# Mutating a minibinder against a phenylacetic acid degradation protein

The target is the phenylacetic acid degradation protein from Candidatus Rokubacteria bacterium; the sequence shown may be a single domain of it.

Target sequence: MKDDSAAIRRAAIERWLATAAFNAYFRFRVGALGEGTCTLEVPFHEEFLRPGDVVSGPVFMAAADAATWLAIASLRGTEEAWVTVDLKTAFLRPALREPFTCTGRLLKVGRQLIYAVAECVREDGTLLSHHTVTYARAAPGQ

Starting binder sequence: SDDDYSNYSFEDVMILLIKAEKADGDLGGPGNMESFIDKLSKASKEEFEKLQKMSPKEIADFLES

The two are predicted to dock like this:
């Protein structure tokens, strides 16, 4: 029986993110969490800047993948192995020395494939990037 | 398990790219990003672990080789 309360699901997701090795680098925080949706707060750090003083593109891509993976976890928990097999990005506007949010949303949850979208926005609501992300279910031990 | 995707998350690849781009801003061209991700995704576990220990410049040199 999978009948967890929203608070229990959120705590598990926050715990998972806190222990993910990559998040020592990014320091993403969970903002809004729904059923099949997750908003991550992306802080600004100097190490994210590339020459030209804009946030490096891969920061947006990492946020998109993490947010959509946690959107999966909001429905399925953190124990299932879903592997990113495709991530496409449209970079629409730069982020300067500023934080932003990334909201992932599942569009199709299949048995072997999940299709999702993510959007990164700055505090004033301006769309910075748009992403599509596809996940495949990994075999045990893979 | 220890040899699974947990050692090679998509986010781990992004960290390598961020470091490389900081050392060499010319890496960030649109056509280069897909090529670099492909190159990193084909790295063996051992090779990837070595890259994670490299300096930003060393990572950039690997990607450009």

Every structure and every binding effect described here is a computed prediction, and nothing has been measured.

Step 1. The starting design is the first baseline, and the mutation is aspartate 3 to asparagine. Predicted affinity shows no departure from the baseline, so the aspartate stays. Residue 3 lies in the binder's N-terminal loop. Neither the aspartate nor the asparagine holds a steady contact with the target. Asparagine removes a negative charge while keeping a similar size, and with no target partner on either side of the change, a neutral result is unsurprising.

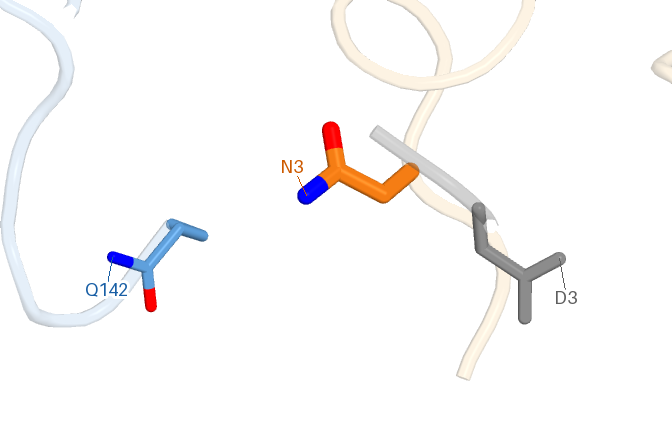
Aspartate 3 to asparagine in the binder, with the old side chain in gray, the new one in orange and the target's Gln142 in blue. Only one of the repeated predictions is pictured each time, with dashes for its possible hydrogen bonds; the discussion ignores those that don't recur across predictions.

Step 2. The mutation is glutamate 49 to lysine, on the binder's third helix. Our model estimates that it does not change binding, and the baseline is kept. The charge flips from negative to positive, but neither side chain has a steady partner on the target. One contact disappears elsewhere: the binder's Tyr5 no longer packs against the target's Val83. Since the predicted binding holds level, that contact probably contributes little by itself.

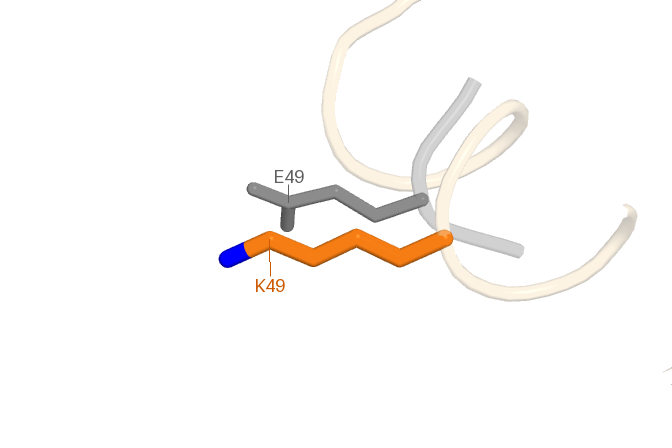
Glutamate 49 to lysine in the binder, with no target residue close enough to be drawn.

Step 3. Three mutations on the binder's first helix come together: methionine 14 to isoleucine, isoleucine 18 to phenylalanine and glutamate 21 to isoleucine. Predicted engagement of the target by this variant wanes severely, and the baseline stands. In the baseline, Met14 packs on the target's Pro58, Met61 and Ala62. Ile18 sits among Tyr25, Phe26, Ser56, Pro58 and Val59, while Glu21 forms a salt bridge with Arg50 and a hydrogen bond to Ser56. The model finds no dependable placement for the variant, so its new contacts cannot be read. Isoleucine at 21 cannot form a salt bridge, which may be part of the loss, but the three effects cannot be separated here.

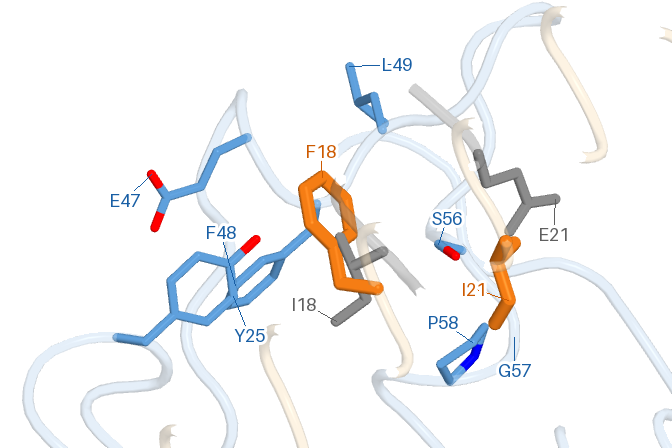
Isoleucine 18 to phenylalanine and glutamate 21 to isoleucine in the binder, laid onto the earlier design's pose, with the target's Tyr25, Glu47, Phe48, Leu49, Ser56, Gly57 and Pro58.

Step 4. The first helix changes at three positions again: glutamate 11 to arginine, methionine 14 to phenylalanine and isoleucine 18 to threonine. Introduce them together and what you get is a predicted decline in binding, so none is kept. Position 11 looks better on paper: Glu11 sits close to the target's Asp65, a like charge, whereas Arg11 forms a salt bridge with it. Phe14 keeps the methionine's contacts and adds Leu87. Thr18, however, keeps only Tyr25 of the five residues that Ile18 touched, and the binder's Phe10 loses Met61 and Asp65. The smaller, more polar threonine may account for some of the decline, though the grouping prevents a firm assignment.

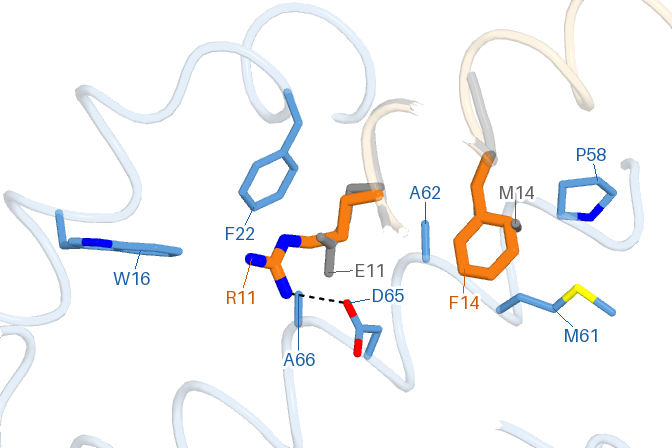
Glutamate 11 to arginine and methionine 14 to phenylalanine in the binder, near the target's Trp16, Phe22, Pro58, Met61, Ala62, Asp65 and Ala66.

Step 5. Now isoleucine 18 to phenylalanine is made alone. The change seems to hurt badly: predicted binding falls far below the baseline, which keeps its isoleucine. Ile18 packs on the target's Tyr25, Phe26, Ser56, Pro58 and Val59, a largely greasy group. Phenylalanine is also greasy, so hydrophobicity is not what it lacks. Its greater bulk is the likelier problem, but the model again settles on no reliable pose, so a clash cannot be confirmed. This single mutation is enough to produce a large predicted loss.

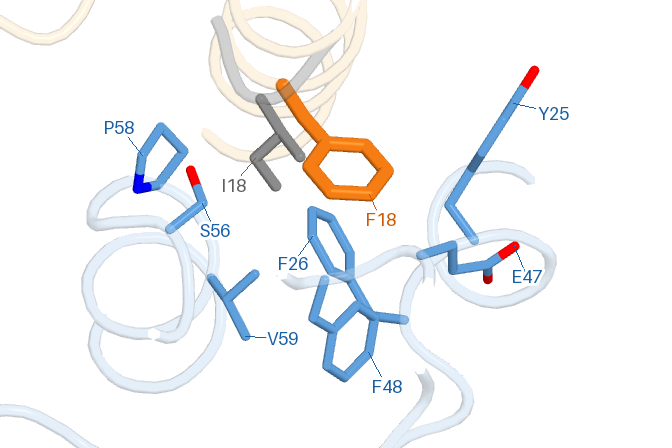
Isoleucine 18 to phenylalanine in the binder, near the target's Tyr25, Phe26, Glu47, Phe48, Ser56, Pro58 and Val59.

Step 6. Isoleucine 18 to phenylalanine returns, joined by serine 1 to arginine and aspartate 4 to alanine in the N-terminal loop. Predicted affinity drops far below the baseline, and all three mutations are set aside. Ser1 and Asp4 have no steady target contacts in the baseline, while Ile18 has its full set. The variant's placement is once more too uncertain to interpret. Phenylalanine 18 alone already gave a large loss, so it is sufficient to explain this one; what the two loop changes do remains unknown.

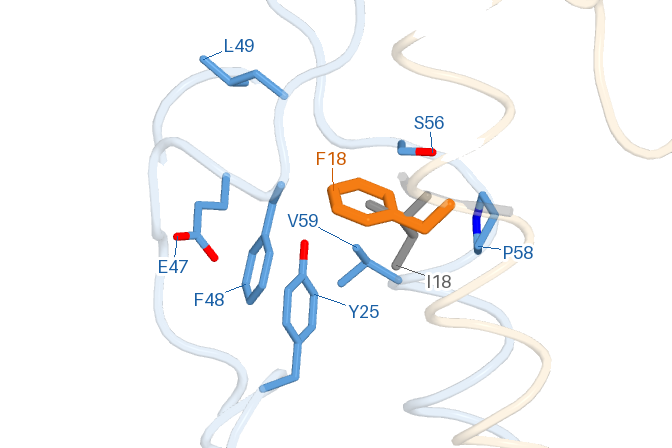
Isoleucine 18 to phenylalanine in the binder, near the target's Tyr25, Glu47, Phe48, Leu49, Ser56, Pro58 and Val59.

Step 7. The mutation is leucine 17 to alanine, on the first helix. Our model estimates that it diminishes binding, and leucine is retained. Both side chains pack on the target's Pro58, but alanine is much smaller and probably covers less of the proline's surface. The binder's Tyr5 also loses Val83 here, yet the same loss accompanied a neutral result in step 2, so the trimmed side chain is the more plausible cause.

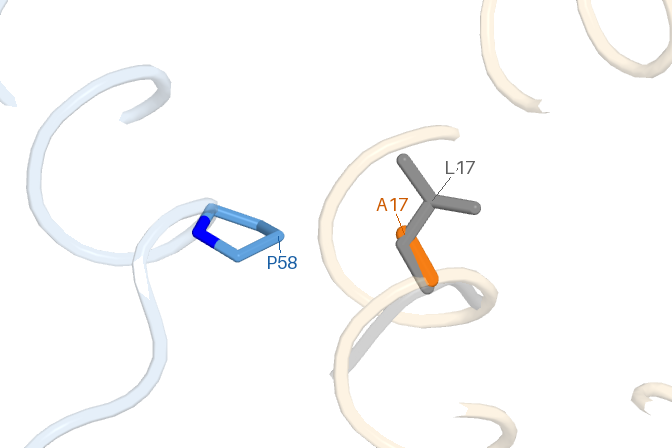
Leucine 17 to alanine in the binder, beside the target's Pro58.

Step 8. The mutation is glutamate 21 to alanine. Predicted engagement of the target wanes sharply, and the baseline keeps its glutamate. Glu21 pairs with the target's Arg50 through a salt bridge and hydrogen-bonds to Ser56. Alanine can do neither; it packs on Pro58 instead, and the binder adopts a different pose. Losing the charged partner for Arg50 is a reasonable explanation, although the shifted pose means that other contacts may matter too.

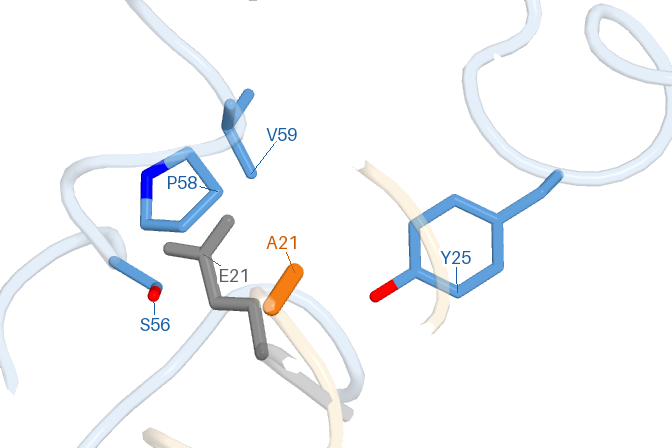
Glutamate 21 to alanine in the binder, with the old binder laid onto the new pose and the target's Tyr25, Ser56, Pro58 and Val59.

Step 9. Three mutations are combined: aspartate 3 to asparagine, glutamate 11 to proline and glycine 25 to proline. Introduce them and what you get is a predicted improvement in binding, and all three pass into the new baseline. Asn3 still lacks a steady contact. Pro11 keeps packing on the target's Phe22 and Asp65 but gives up Ala62 and the side chain's hydrogen bond to the backbone of Ala66. It also removes the negative charge near Asp65, which may help. In the loop after the first helix, Gly25 only grazed Pro51; Pro25 packs on it, and its backbone hydrogen-bonds to Arg50. Asparagine 3 was neutral alone, but the gain cannot be divided between the two prolines.

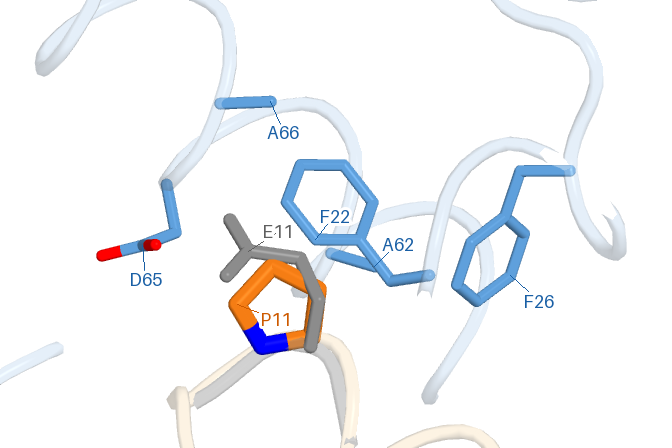
Glutamate 11 to proline in the binder, near the target's Phe22, Phe26, Ala62, Asp65 and Ala66.

Step 10. On this new baseline, the mutation is phenylalanine 10 to isoleucine. The change seems to do nothing to predicted binding, and phenylalanine remains. Phe10, on the first helix, packs on the target's Met61, Asp65, Thr84 and Leu87; the smaller Ile10 keeps only Asp65 and Thr84. Meanwhile, the binder's Pro11 gains Ala62 and its Lys22 packs on Glu47. Those gains may offset the losses.

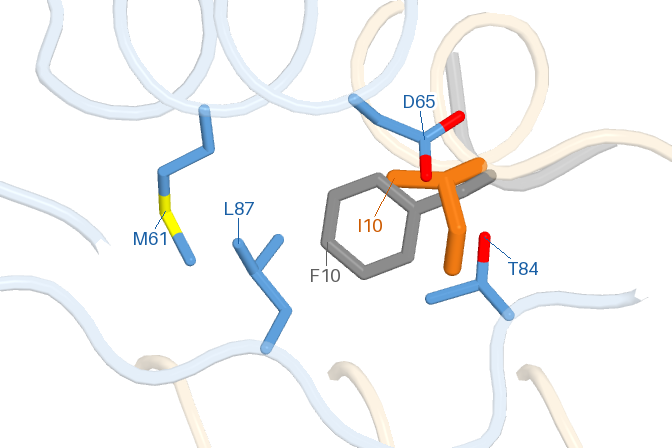
Phenylalanine 10 to isoleucine in the binder, near the target's Met61, Asp65, Thr84 and Leu87.

Step 11. The mutations are aspartate 2 to asparagine, proline 25 to glycine and isoleucine 37 to methionine. Predicted affinity declines from the baseline, which is left unchanged. Residue 2 has no steady contact before or after, and residue 37, on the second helix, goes from a faint touch on the target's Met61 to nothing steady. The clearest local change is at 25, where glycine loses the backbone hydrogen bond to Arg50 and the packing on Pro51. That loss is a likely contributor, but not an isolated one.

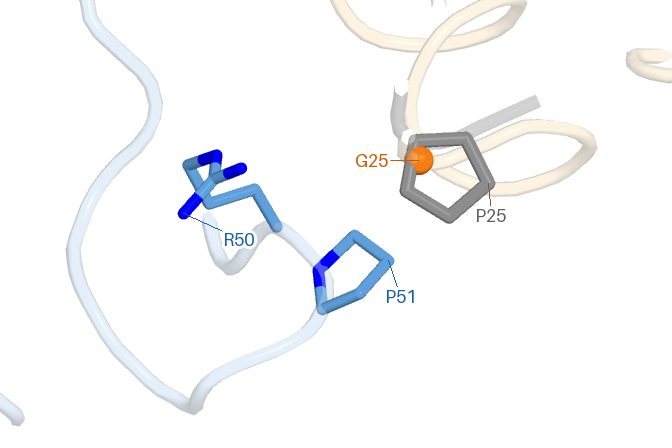
Proline 25 to glycine in the binder, near the target's Arg50 and Pro51.

Step 12. Proline 25 to glycine appears again, now with glutamate 21 to histidine and isoleucine 37 to tyrosine. Our model estimates that the set greatly diminishes binding, and the baseline holds. His21 still packs on the target's Arg50 and Ser56 and keeps the hydrogen bond to Ser56, but the salt bridge with Arg50 is gone. Gly25 again loses its hydrogen bond and packing, while Tyr37 makes only slight contact with Thr84. The missing negative charge at 21 probably weighs heavily, though the other mutations may add to the loss.

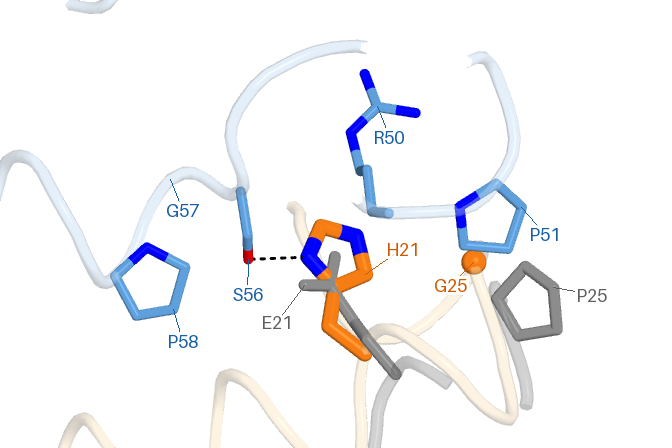
Glutamate 21 to histidine and proline 25 to glycine in the binder, near the target's Arg50, Pro51, Ser56, Gly57 and Pro58.

Step 13. The mutation is methionine 33 to leucine, on the second helix. Predicted engagement of the target persists unchanged, and methionine stays in the baseline. Met33 packs on the target's Pro58, Met61 and Phe91, whereas Leu33 touches the first two only lightly. The binder's Lys22 picks up packing on Glu47. Both residues at 33 are hydrophobic, and the model appears to tolerate the looser fit.

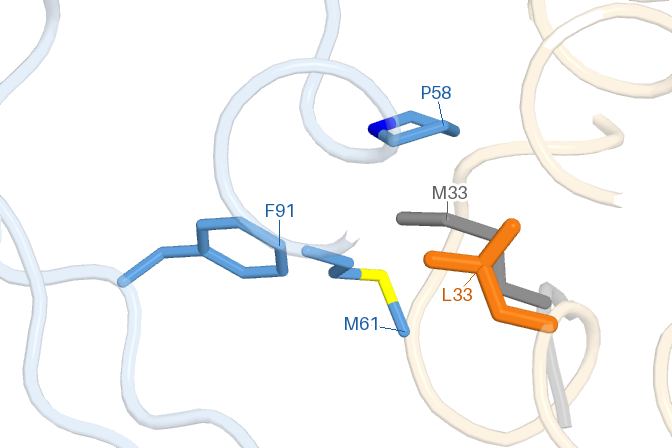
Methionine 33 to leucine in the binder, near the target's Pro58, Met61 and Phe91.

Step 14. The mutation is glycine 28 to phenylalanine, in the loop leading to the second helix. Introduce it and what you get is a predicted improvement in binding, so Phe28 joins the baseline. Glycine, with no side chain to offer, only brushed the target's Arg50. Phenylalanine packs on Pro58, and this added hydrophobic, aromatic contact is the likely source of the gain. Here the mutation stands alone, so the credit is its own.

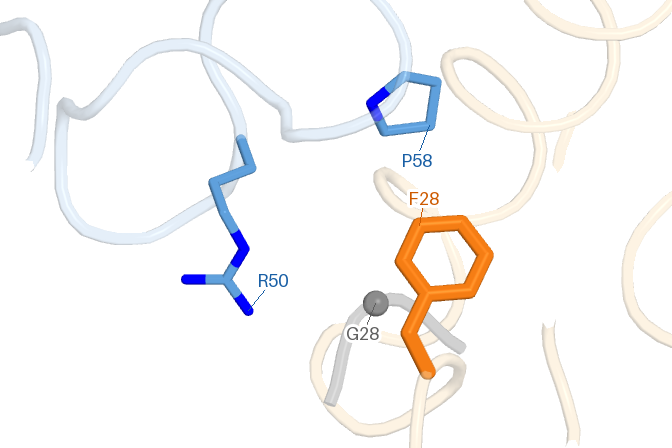
Glycine 28 to phenylalanine in the binder, near the target's Arg50 and Pro58.

Step 15. The mutations are isoleucine 18 to threonine, phenylalanine 28 to glycine and glutamate 64 to glutamine. The combination seems to hurt predicted binding, and none is adopted. Thr18 retains Tyr25 but loses the target's Phe26, Ser56, Pro58 and Val59. Gly28 gives up the packing on Pro58, reversing the mutation that helped in step 14. Residue 64, on the last helix, has no steady contact either way. Lost hydrophobic packing at 18 and 28 fits the decline, in shares that cannot be determined.

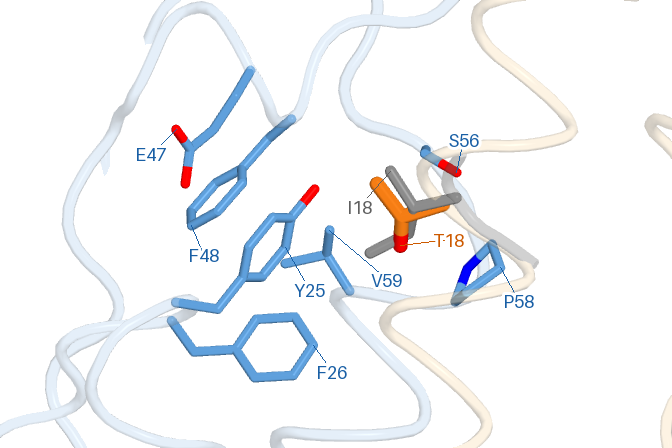
Isoleucine 18 to threonine in the binder, near the target's Tyr25, Phe26, Glu47, Phe48, Ser56, Pro58 and Val59.

Step 16. The mutation is methionine 14 to phenylalanine, this time alone. Predicted affinity declines from the baseline, and methionine is kept. Phe14 holds on to the target's Pro58, Met61 and Ala62 and even gains Leu87, but the binder's neighboring Phe10 loses Met61. The bulkier ring may disturb the packing around it. An extra contact at one residue does not guarantee better predicted binding overall.

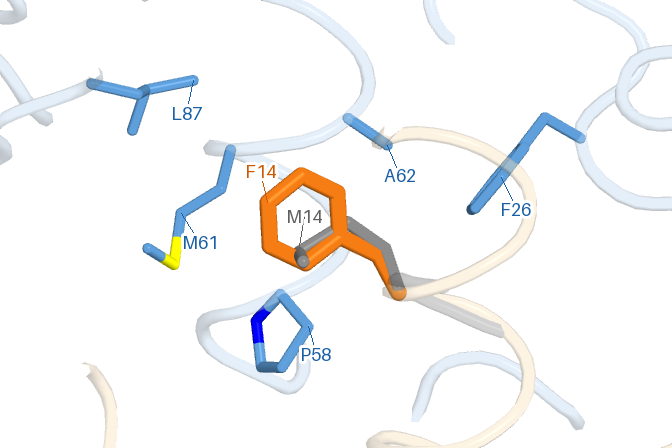
Methionine 14 to phenylalanine in the binder, near the target's Phe26, Pro58, Met61, Ala62 and Leu87.

The best design overall is the baseline from step 14. It carries asparagine 3, proline 11, proline 25 and phenylalanine 28, and is predicted to bind better than the starting design, with a confidently modelled interface.

Final binder sequence: SDNDYSNYSFPDVMILLIKAEKADPDLFGPGNMESFIDKLSKASKEEFEKLQKMSPKEIADFLES

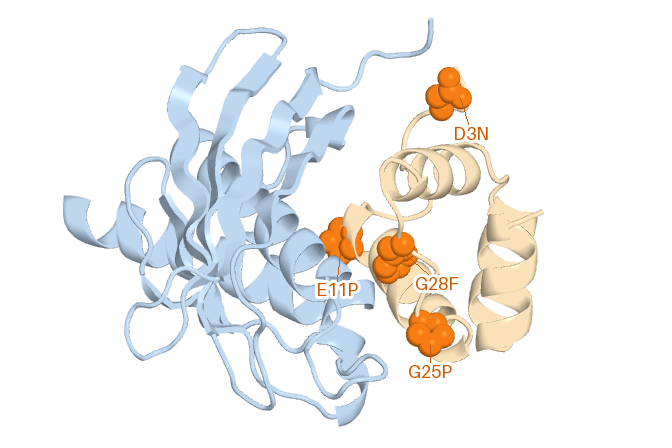
The whole final complex, with the target in pale blue, the binder in pale orange and the side chains that differ from the start as orange spheres.

What this target wants from a binder, as far as the predictions go, is a first helix that fits closely against its own helices and offers one well-placed negative charge. They favor isoleucine at binder position 18, against the target's Tyr25, Phe26, Pro58 and Val59: phenylalanine alone is strongly disfavored, and threonine appears only in groups that decline. They favor methionine over phenylalanine at 14, and leucine over alanine at 17. Position 21 should carry glutamate to pair with the target's Arg50; alanine alone costs a great deal, and isoleucine and histidine both occur in sets that fall far.

Around this core, the predictions favor phenylalanine at 28 to cover the target's Pro58. Proline at 25 is supported by contacts with Arg50 and Pro51, and proline at 11 avoids a like charge near Asp65, but neither has been isolated as a source of improvement. Positions 10 and 33 look more forgiving, accepting isoleucine and leucine respectively without a predicted change. The main things to avoid are extra bulk at 14 or 18, lost packing at 17 or 28, and removal of the negative charge at 21.